# Variants of a minibinder against an Acidovorax Ppx/GppA protein

The target was a Ppx/GppA phosphatase domain-containing protein from Acidovorax.

Target sequence: MDLGVVYRQAHALVAPGSCVTALHLGSEHSELATGQEPTKPSATLTLALGQQKTVRDFFRSAVPTPLELETAIAWVEDEVYAAHVRHRQWVPEGHTALLLSVDPMLHEIATLAGVAPGAERVLTLEAMERLFNRLAAVVQGRPAAHEGLPASPAFAASLLILRELMHHMPFAHITLLDKR

Starting binder: MNKEIKEKAKEAGEIYADVVERTFFSNELSWKIREKKLKELYEEYGKKLGGLDEVEFRKVMRGFLIKALEEKAKQ

In silico complex, binder last:
Amino acid sequence: MDLGVVYRQAHALVAPGSCVTALHLGSEHSELATGQEPTKPSATLTLALGQQKTVRDFFRSAVPTPLELETAIAWVEDEVYAAHVRHRQWVPEGHTALLLSVDPMLHEIATLAGVAPGAERVLTLEAMERLFNRLAAVVQGRPAAHEGLPASPAFAASLLILRELMHHMPFAHITLLDKR
Amino acid sequence: MNKEIKEKAKEAGEIYADVVERTFFSNELSWKIREKKLKELYEEYGKKLGGLDEVEFRKVMRGFLIKALEEKAKQ
Repeated sequence: MDLGVVYRQAHALVAPGSCVTALHLGSEHSELATGQEPTKPSATLTLALGQQKTVRDFFRSAVPTPLELETAIAWVEDEVYAAHVRHRQWVPEGHTALLLSVDPMLHEIATLAGVAPGAERVLTLEAMERLFNRLAAVVQGRPAAHEGLPASPAFAASLLILRELMHHMPFAHITLLDKR
Repeated sequence: MNKEIKEKAKEAGEIYADVVERTFFSNELSWKIREKKLKELYEEYGKKLGGLDEVEFRKVMRGFLIKALEEKAKQ
């Protein structure tokens, strides 16, 4: 995925002058592209946060143990906090950056969180946290099927990374767009 | 890293491990409790006592946090 394409697509849908952050959550790295200029981001950032990297580094089975999840949280929090310090310097005074992505796994997360299908799907921090609480119940021993969740370590890793980004950057919501 | 900073980060990491243990099973507000506690630990152990910025403090503390969580899991 070319993050510049996502960035420009996002700017086509928001009010002129908005600060946009486009997100790609990759297998080995995540990328952010931030700016007010509609054709070119003013700043980009690569985080050492990926869904497959997280599974490989921290999770030994389809459902992480509580220790595995908390260890992964600690690592992800540190990377996100460093990104927060840098990202806030790029968001103009008086603005809030609008977070957008086209990632298929984030669309799946939105569906599981109860967000209706559509061309622009908004997943709030509150809805994401409720979904994360269902994952936490599975980590504590509730069967994934009882919570309506996939027994997939990649899903758990993706949800964890998104959760930490939304809490600590912060972002109150993420808007999901169709890939073009 | 000097010995005093390491000792402060270790103490903070152990305190935070207790918070993590208590809040994992109290999921609805756990992230708010943790973020507030991390700020308090940074102010007390990183900033006032250690002279570190928050990014540096979190990185130093993380190793001790993980060790404390591993010890709790053995019990």

All structures and effects on binding are a prediction model's presumably reasonable guesses, and none was measured.

## The second and third helices

The first candidate, K59Y, ranked far worse than the start. Binder Lys59, on the third helix, had only grazed target Asp78, and with tyrosine there the binder could not be placed reliably. Losing a positive charge near an acidic surface may have mattered, though so faint a contact explained little.

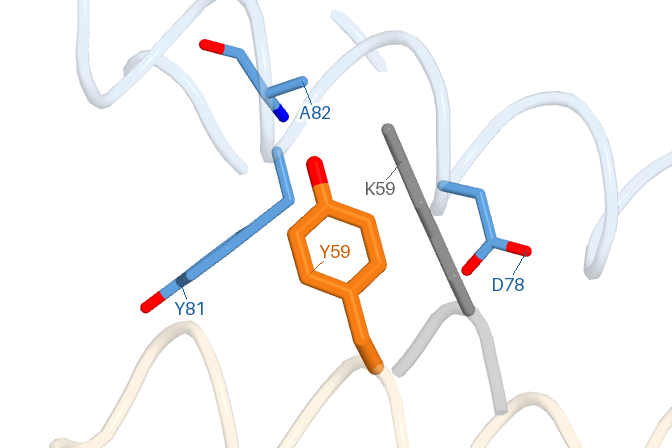
K59Y near target Asp78, Tyr81 and Ala82, with the old side chain gray, the new one orange and target residues blue. Dashes in these pictures mark polar contacts in a single prediction; some don't hold up in repeat predictions, and the text doesn't count them.

Together, F24R and R58I were predicted to weaken binding greatly. In the binder's loop, Phe24 had rested against target Pro66, Glu70 and Gln140, while Arg58 on its third helix had lain against target Tyr81. No dependable arrangement emerged, and neither replacement could be blamed alone.

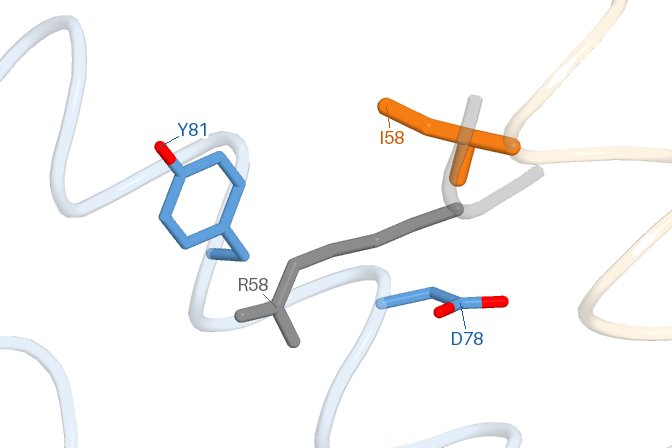
R58I near target Asp78 and Tyr81, with the variant laid onto the earlier design's pose.

W31S ranked worse than the start. Binder Trp31, on the second helix, had packed against target His167, and the candidate's position on the target was uncertain. Serine was probably too small to cover the surface that the indole had occupied.

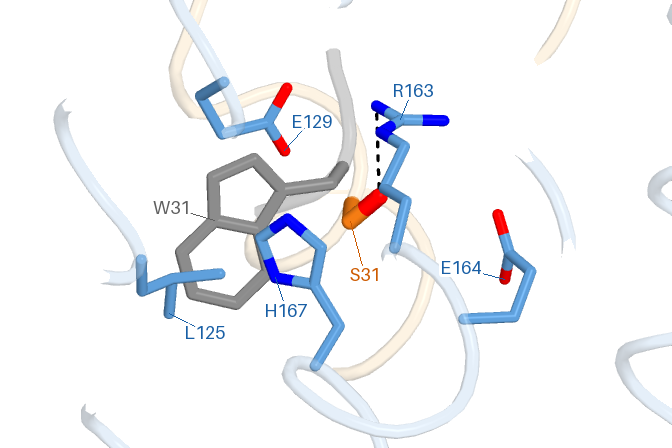
W31S near target Glu129, Arg163 and His167.

E35T was predicted to be deleterious. Binder Glu35 had merely brushed target His168, yet the candidate gave no trustworthy complex. That contact did not account for the result, although a β-branched threonine may have unsettled the second helix.

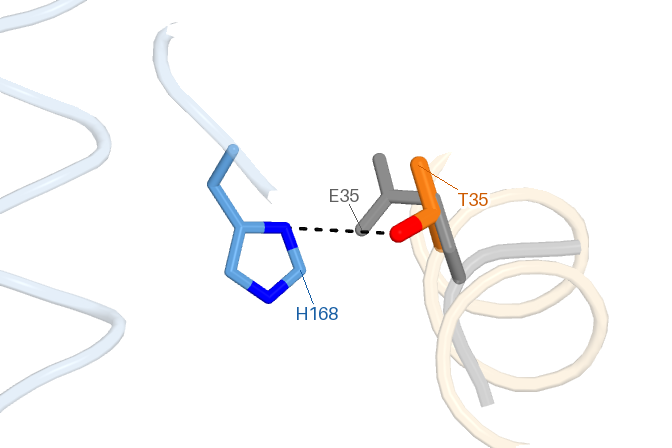
E35T beside target His168.

With R58W, the modelled interface deteriorated sharply, and the start remained the best design so far. Binder Arg58 had leaned on target Tyr81, but tryptophan yielded no reliable binding mode. Its broad, rigid rings may have been hard to accommodate there.

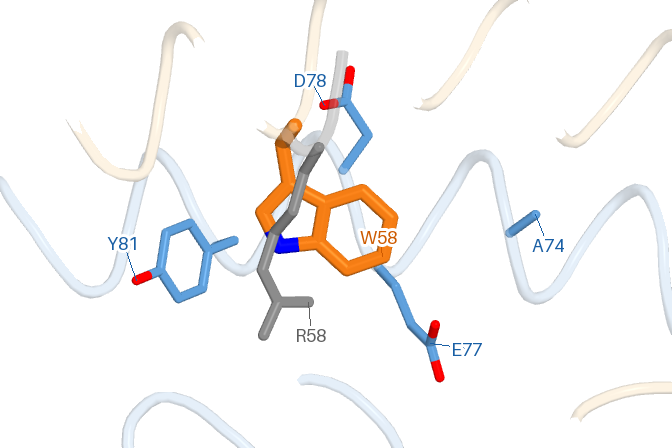
R58W near target Ala74, Glu77, Asp78 and Tyr81.

## The loop and the second helix

F24W ranked better and was carried forward. Binder Trp24 kept phenylalanine's contacts with target Pro66, Glu70 and Gln140, reached target Leu69 and Val139, and made a backbone hydrogen bond with Gln140. The larger ring system probably filled this partly nonpolar patch more fully.

The binder also shifted. Its Arg62 formed a salt bridge with target Glu77 and its Leu65 met target Glu70, while its Glu54 and Arg58 left target Tyr81.

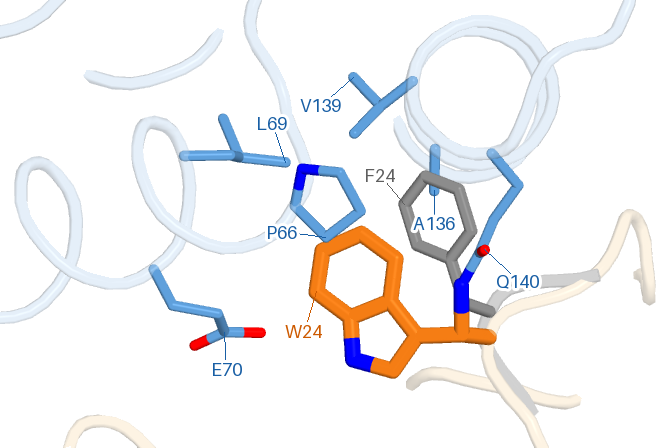
F24W among target Pro66, Leu69, Glu70, Val139 and Gln140, with the old binder laid onto the new pose.

Adding S26M was predicted to weaken binding. Binder Ser26 had lacked a steady partner, whereas methionine reached target Glu70, Ile73 and Phe132. The binder moved and made other new contacts, but its Trp24 lost target Leu69, its Arg62 lost target Glu77, and its Leu65 lost target Glu70. Making room for the long side chain may have cost more than it returned.

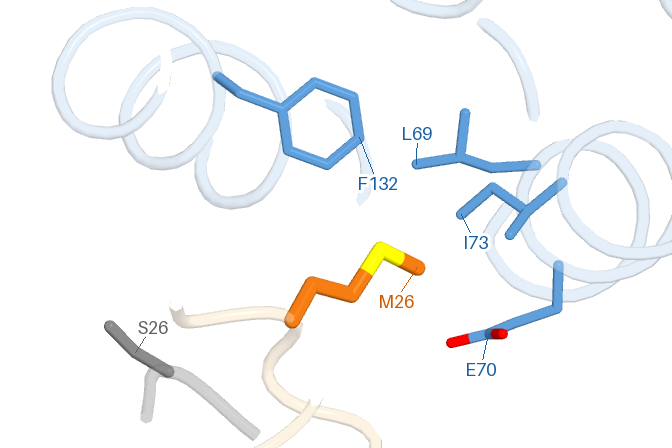
S26M near target Glu70, Ile73 and Phe132, with the old binder laid onto the new pose.

W31F ranked below the best design so far. In that design binder Trp31 lay against target Arg163, while phenylalanine settled on target His167 and His168 as the binder repositioned. Despite gains elsewhere, binder Trp24 parted from target Leu69, and binder Arg62 from target Ala74 and Glu77. Taken with W31S, this suggested that the position preferred a full indole.

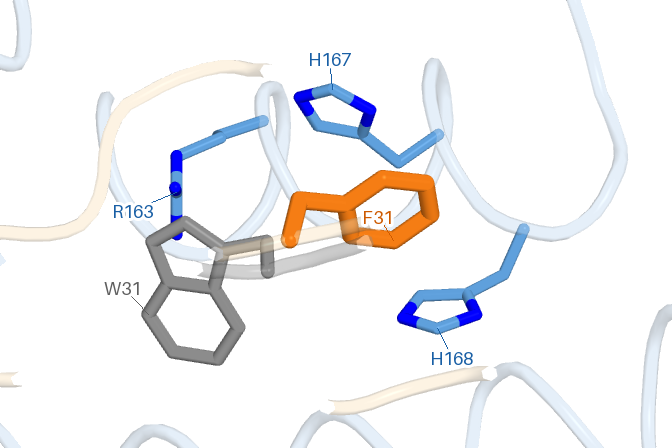
W31F near target Arg163, His167 and His168, with the old binder laid onto the new pose.

L38K was predicted to strengthen binding and joined F24W in the best design so far. Binder Leu38 had made no lasting contact, but lysine formed salt bridges with target Glu77 and Asp78. A long, positive side chain plausibly suited these adjacent carboxylates. In the accompanying shift, binder Glu54 regained target Tyr81 and binder Val20 met target Glu70, while the losses included the bridge from binder Arg62 to target Glu77.

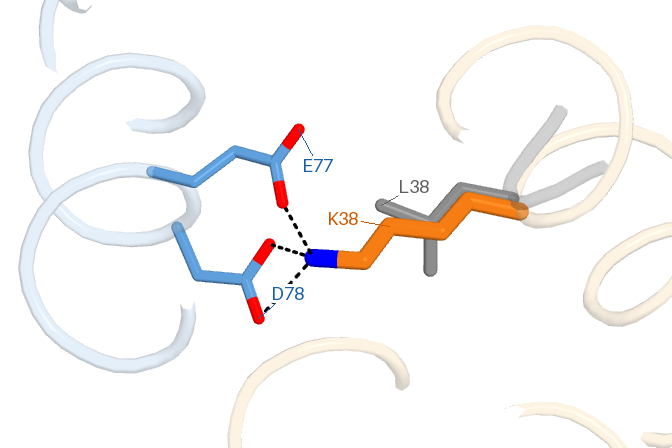
L38K beside target Glu77 and Asp78, with the old binder laid onto the new pose.

When S26P and E35N were made together, the modelled interface improved, and both were kept. Binder Ser26 had skimmed target Asn133, whereas proline nestled against target Ile73, Phe132 and Ala136. Binder Glu35 had sat near the like charge of target Glu77, and the neutral asparagine only lightly touched target His168. Elsewhere, binder Arg62 gained a salt bridge to target Asp78, and binder Lys59 lost one to target Glu79.

Compact proline may have fitted the nonpolar patch more easily than methionine, and asparagine may have eased repulsion without threonine's branching. Neither was tried alone, so the credit could not be divided.

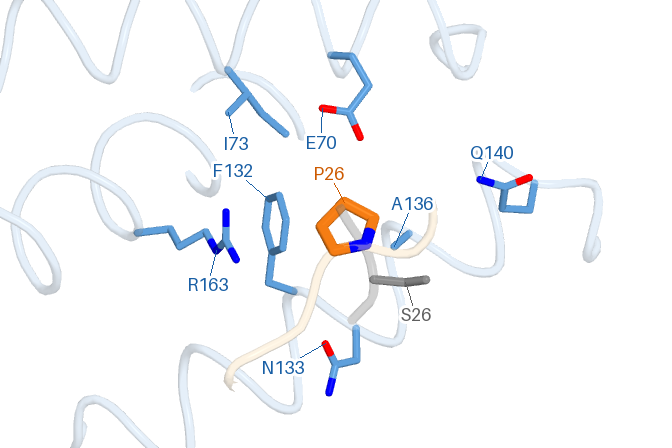
S26P near target Ile73, Phe132, Asn133 and Ala136.

## The third helix and the loop

L69V ranked far worse than the best design so far. Binder Leu69 had made only glancing contact with target Leu67 and Glu70, and valine actually packed against Leu67. Farther away, binder Phe25 lost target Ala137, and binder Arg58 stopped packing against target Asp78. These changes hardly explained so large a drop, to which valine's lower helix propensity may have contributed.

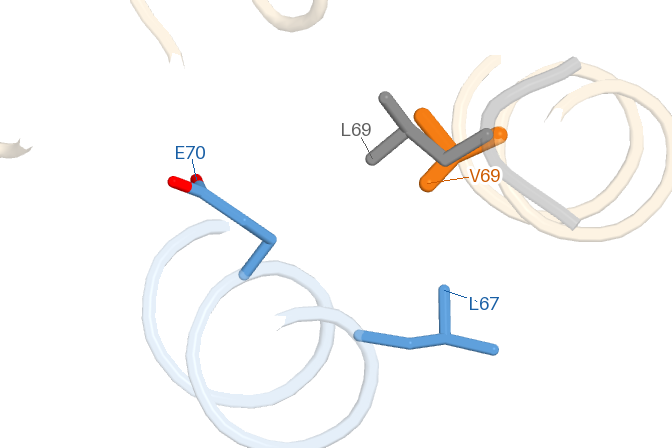
Binder L69V beside target Leu67 and Glu70.

At the same position, L69A was predicted to be strongly deleterious. Where leucine had lightly touched target Leu67 and Glu70, alanine left the whole complex uncertain. Because alanine favors helices, helix propensity could not explain both candidates. Leucine's reach more likely mattered, perhaps for the binder's own packing.

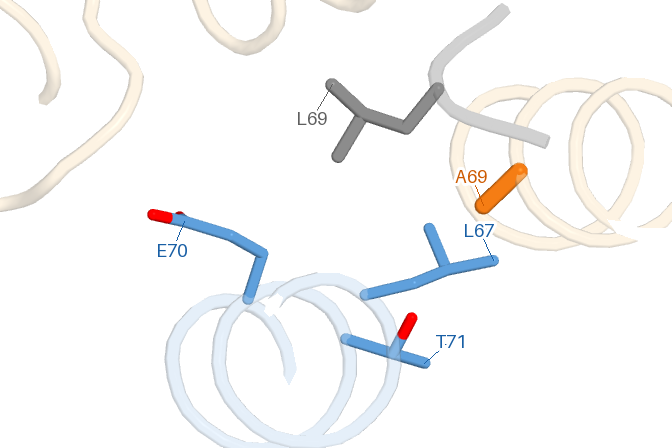
Binder L69A near target Leu67, Glu70 and Thr71.

F25P was predicted to be beneficial and was retained. Binder Phe25 had covered target Asn133, Ala136, Ala137 and Gln140, while proline scarcely reached Ala136. However, the neighboring binder Trp24 picked up packing against target Leu69, Val139 and Gln140, as seen when it was first introduced. Proline may have shaped the loop, or cleared space, so that the tryptophan seated better.

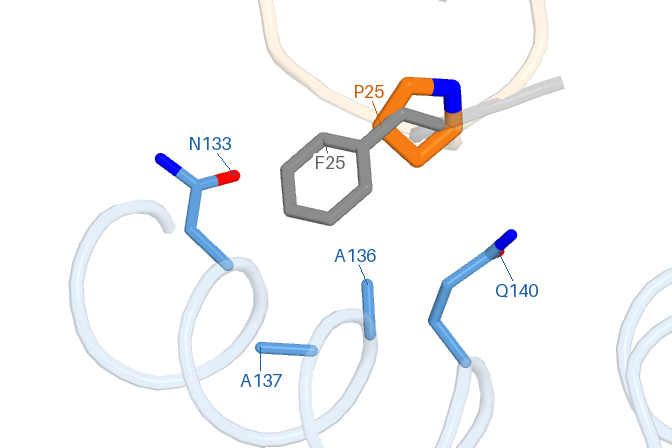
F25P near target Asn133, Ala136, Ala137 and Gln140.

E70K was predicted to be neutral and was not adopted. Glutamate and lysine at binder position 70 both lay against target Leu67. The contact presumably used the aliphatic part of either side chain, making the charge unimportant.

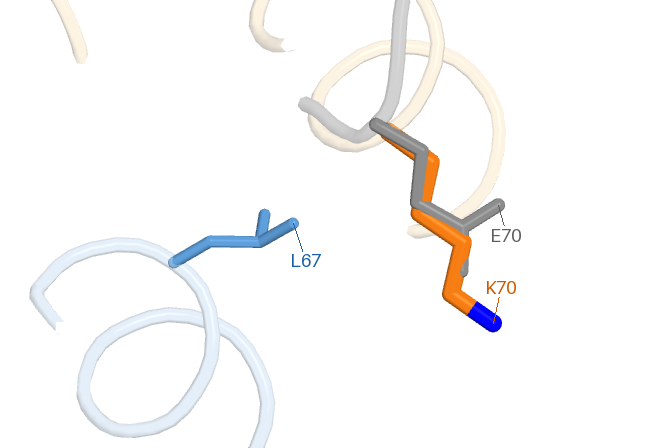
Binder E70K beside target Leu67.

R58Y ranked about level with the best design so far, which stayed unchanged. Binder Arg58 had formed salt bridges with target Glu77 and Asp78 and packed against Asp78 and Tyr81, while tyrosine kept only Tyr81. Among other changes, binder Arg62 switched its salt bridge from target Glu79 to Asp78, and binder Ile66 met target Trp75, possibly compensating. Tyrosine may have fitted better than tryptophan, but the two were tried in different backgrounds.

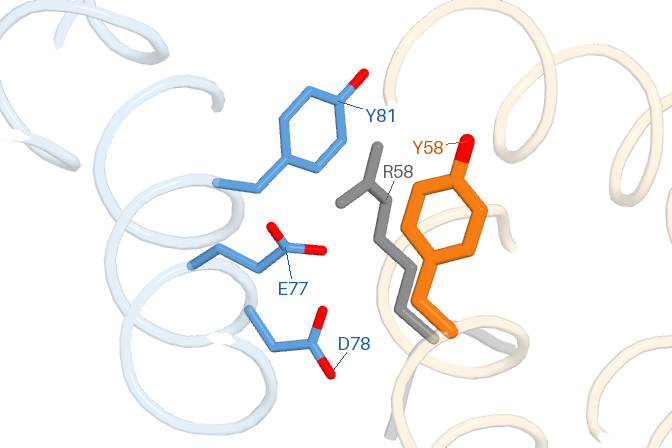
R58Y near target Glu77, Asp78 and Tyr81.

## The whole interface

The best design overall carried F24W, F25P, S26P, E35N and L38K. It ranked far better than the start, and its interface was predicted with confidence.

Final binder: MNKEIKEKAKEAGEIYADVVERTWPPNELSWKIRNKKKKELYEEYGKKLGGLDEVEFRKVMRGFLIKALEEKAKQ

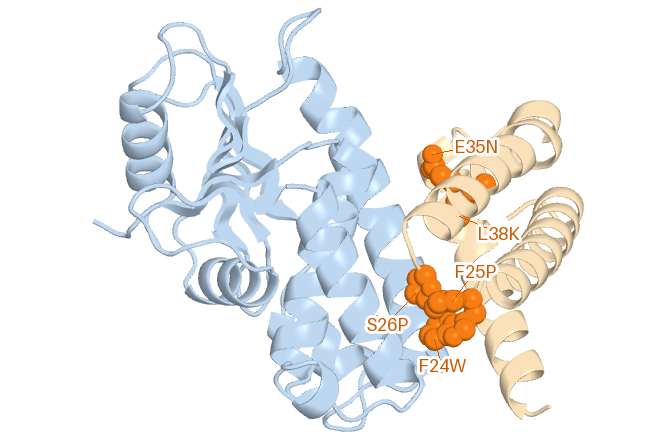
The final complex, with the target pale blue, the binder pale orange and side chains that differ from the start as orange spheres.

In the binder's loop, the predictions favored a large aromatic at position 24, with tryptophan spanning target Pro66, Leu69, Glu70, Val139 and Gln140. Beside it they favored compact residues: proline at 25 and, in combination with a neutral Asn35, proline at 26 against target Ile73 and Phe132. On the second helix they preferred Trp31, which ended up against target His167 and His168.

Along the target's acidic helix, the predictions favored long, positive side chains. Binder Arg34 paired with target Glu70, binder Lys38 and Arg58 with target Glu77 and Asp78, and binder Arg62 with target Glu79, although position 58 also tolerated tyrosine. Binder Glu54, Val55 and Ile66 added packing along this helix. Like Arg34 and Arg62, they were never varied, so their roles rested on modelled contacts alone.

The predictions disfavored shrinking binder Trp31 or Leu69, and placing methionine at 26, threonine at 35, tryptophan at 58 or tyrosine at 59. Extra contact at one position was a poor guide by itself, since methionine at 26 touched more of the target and ranked worse, while proline at 25 touched less and ranked better.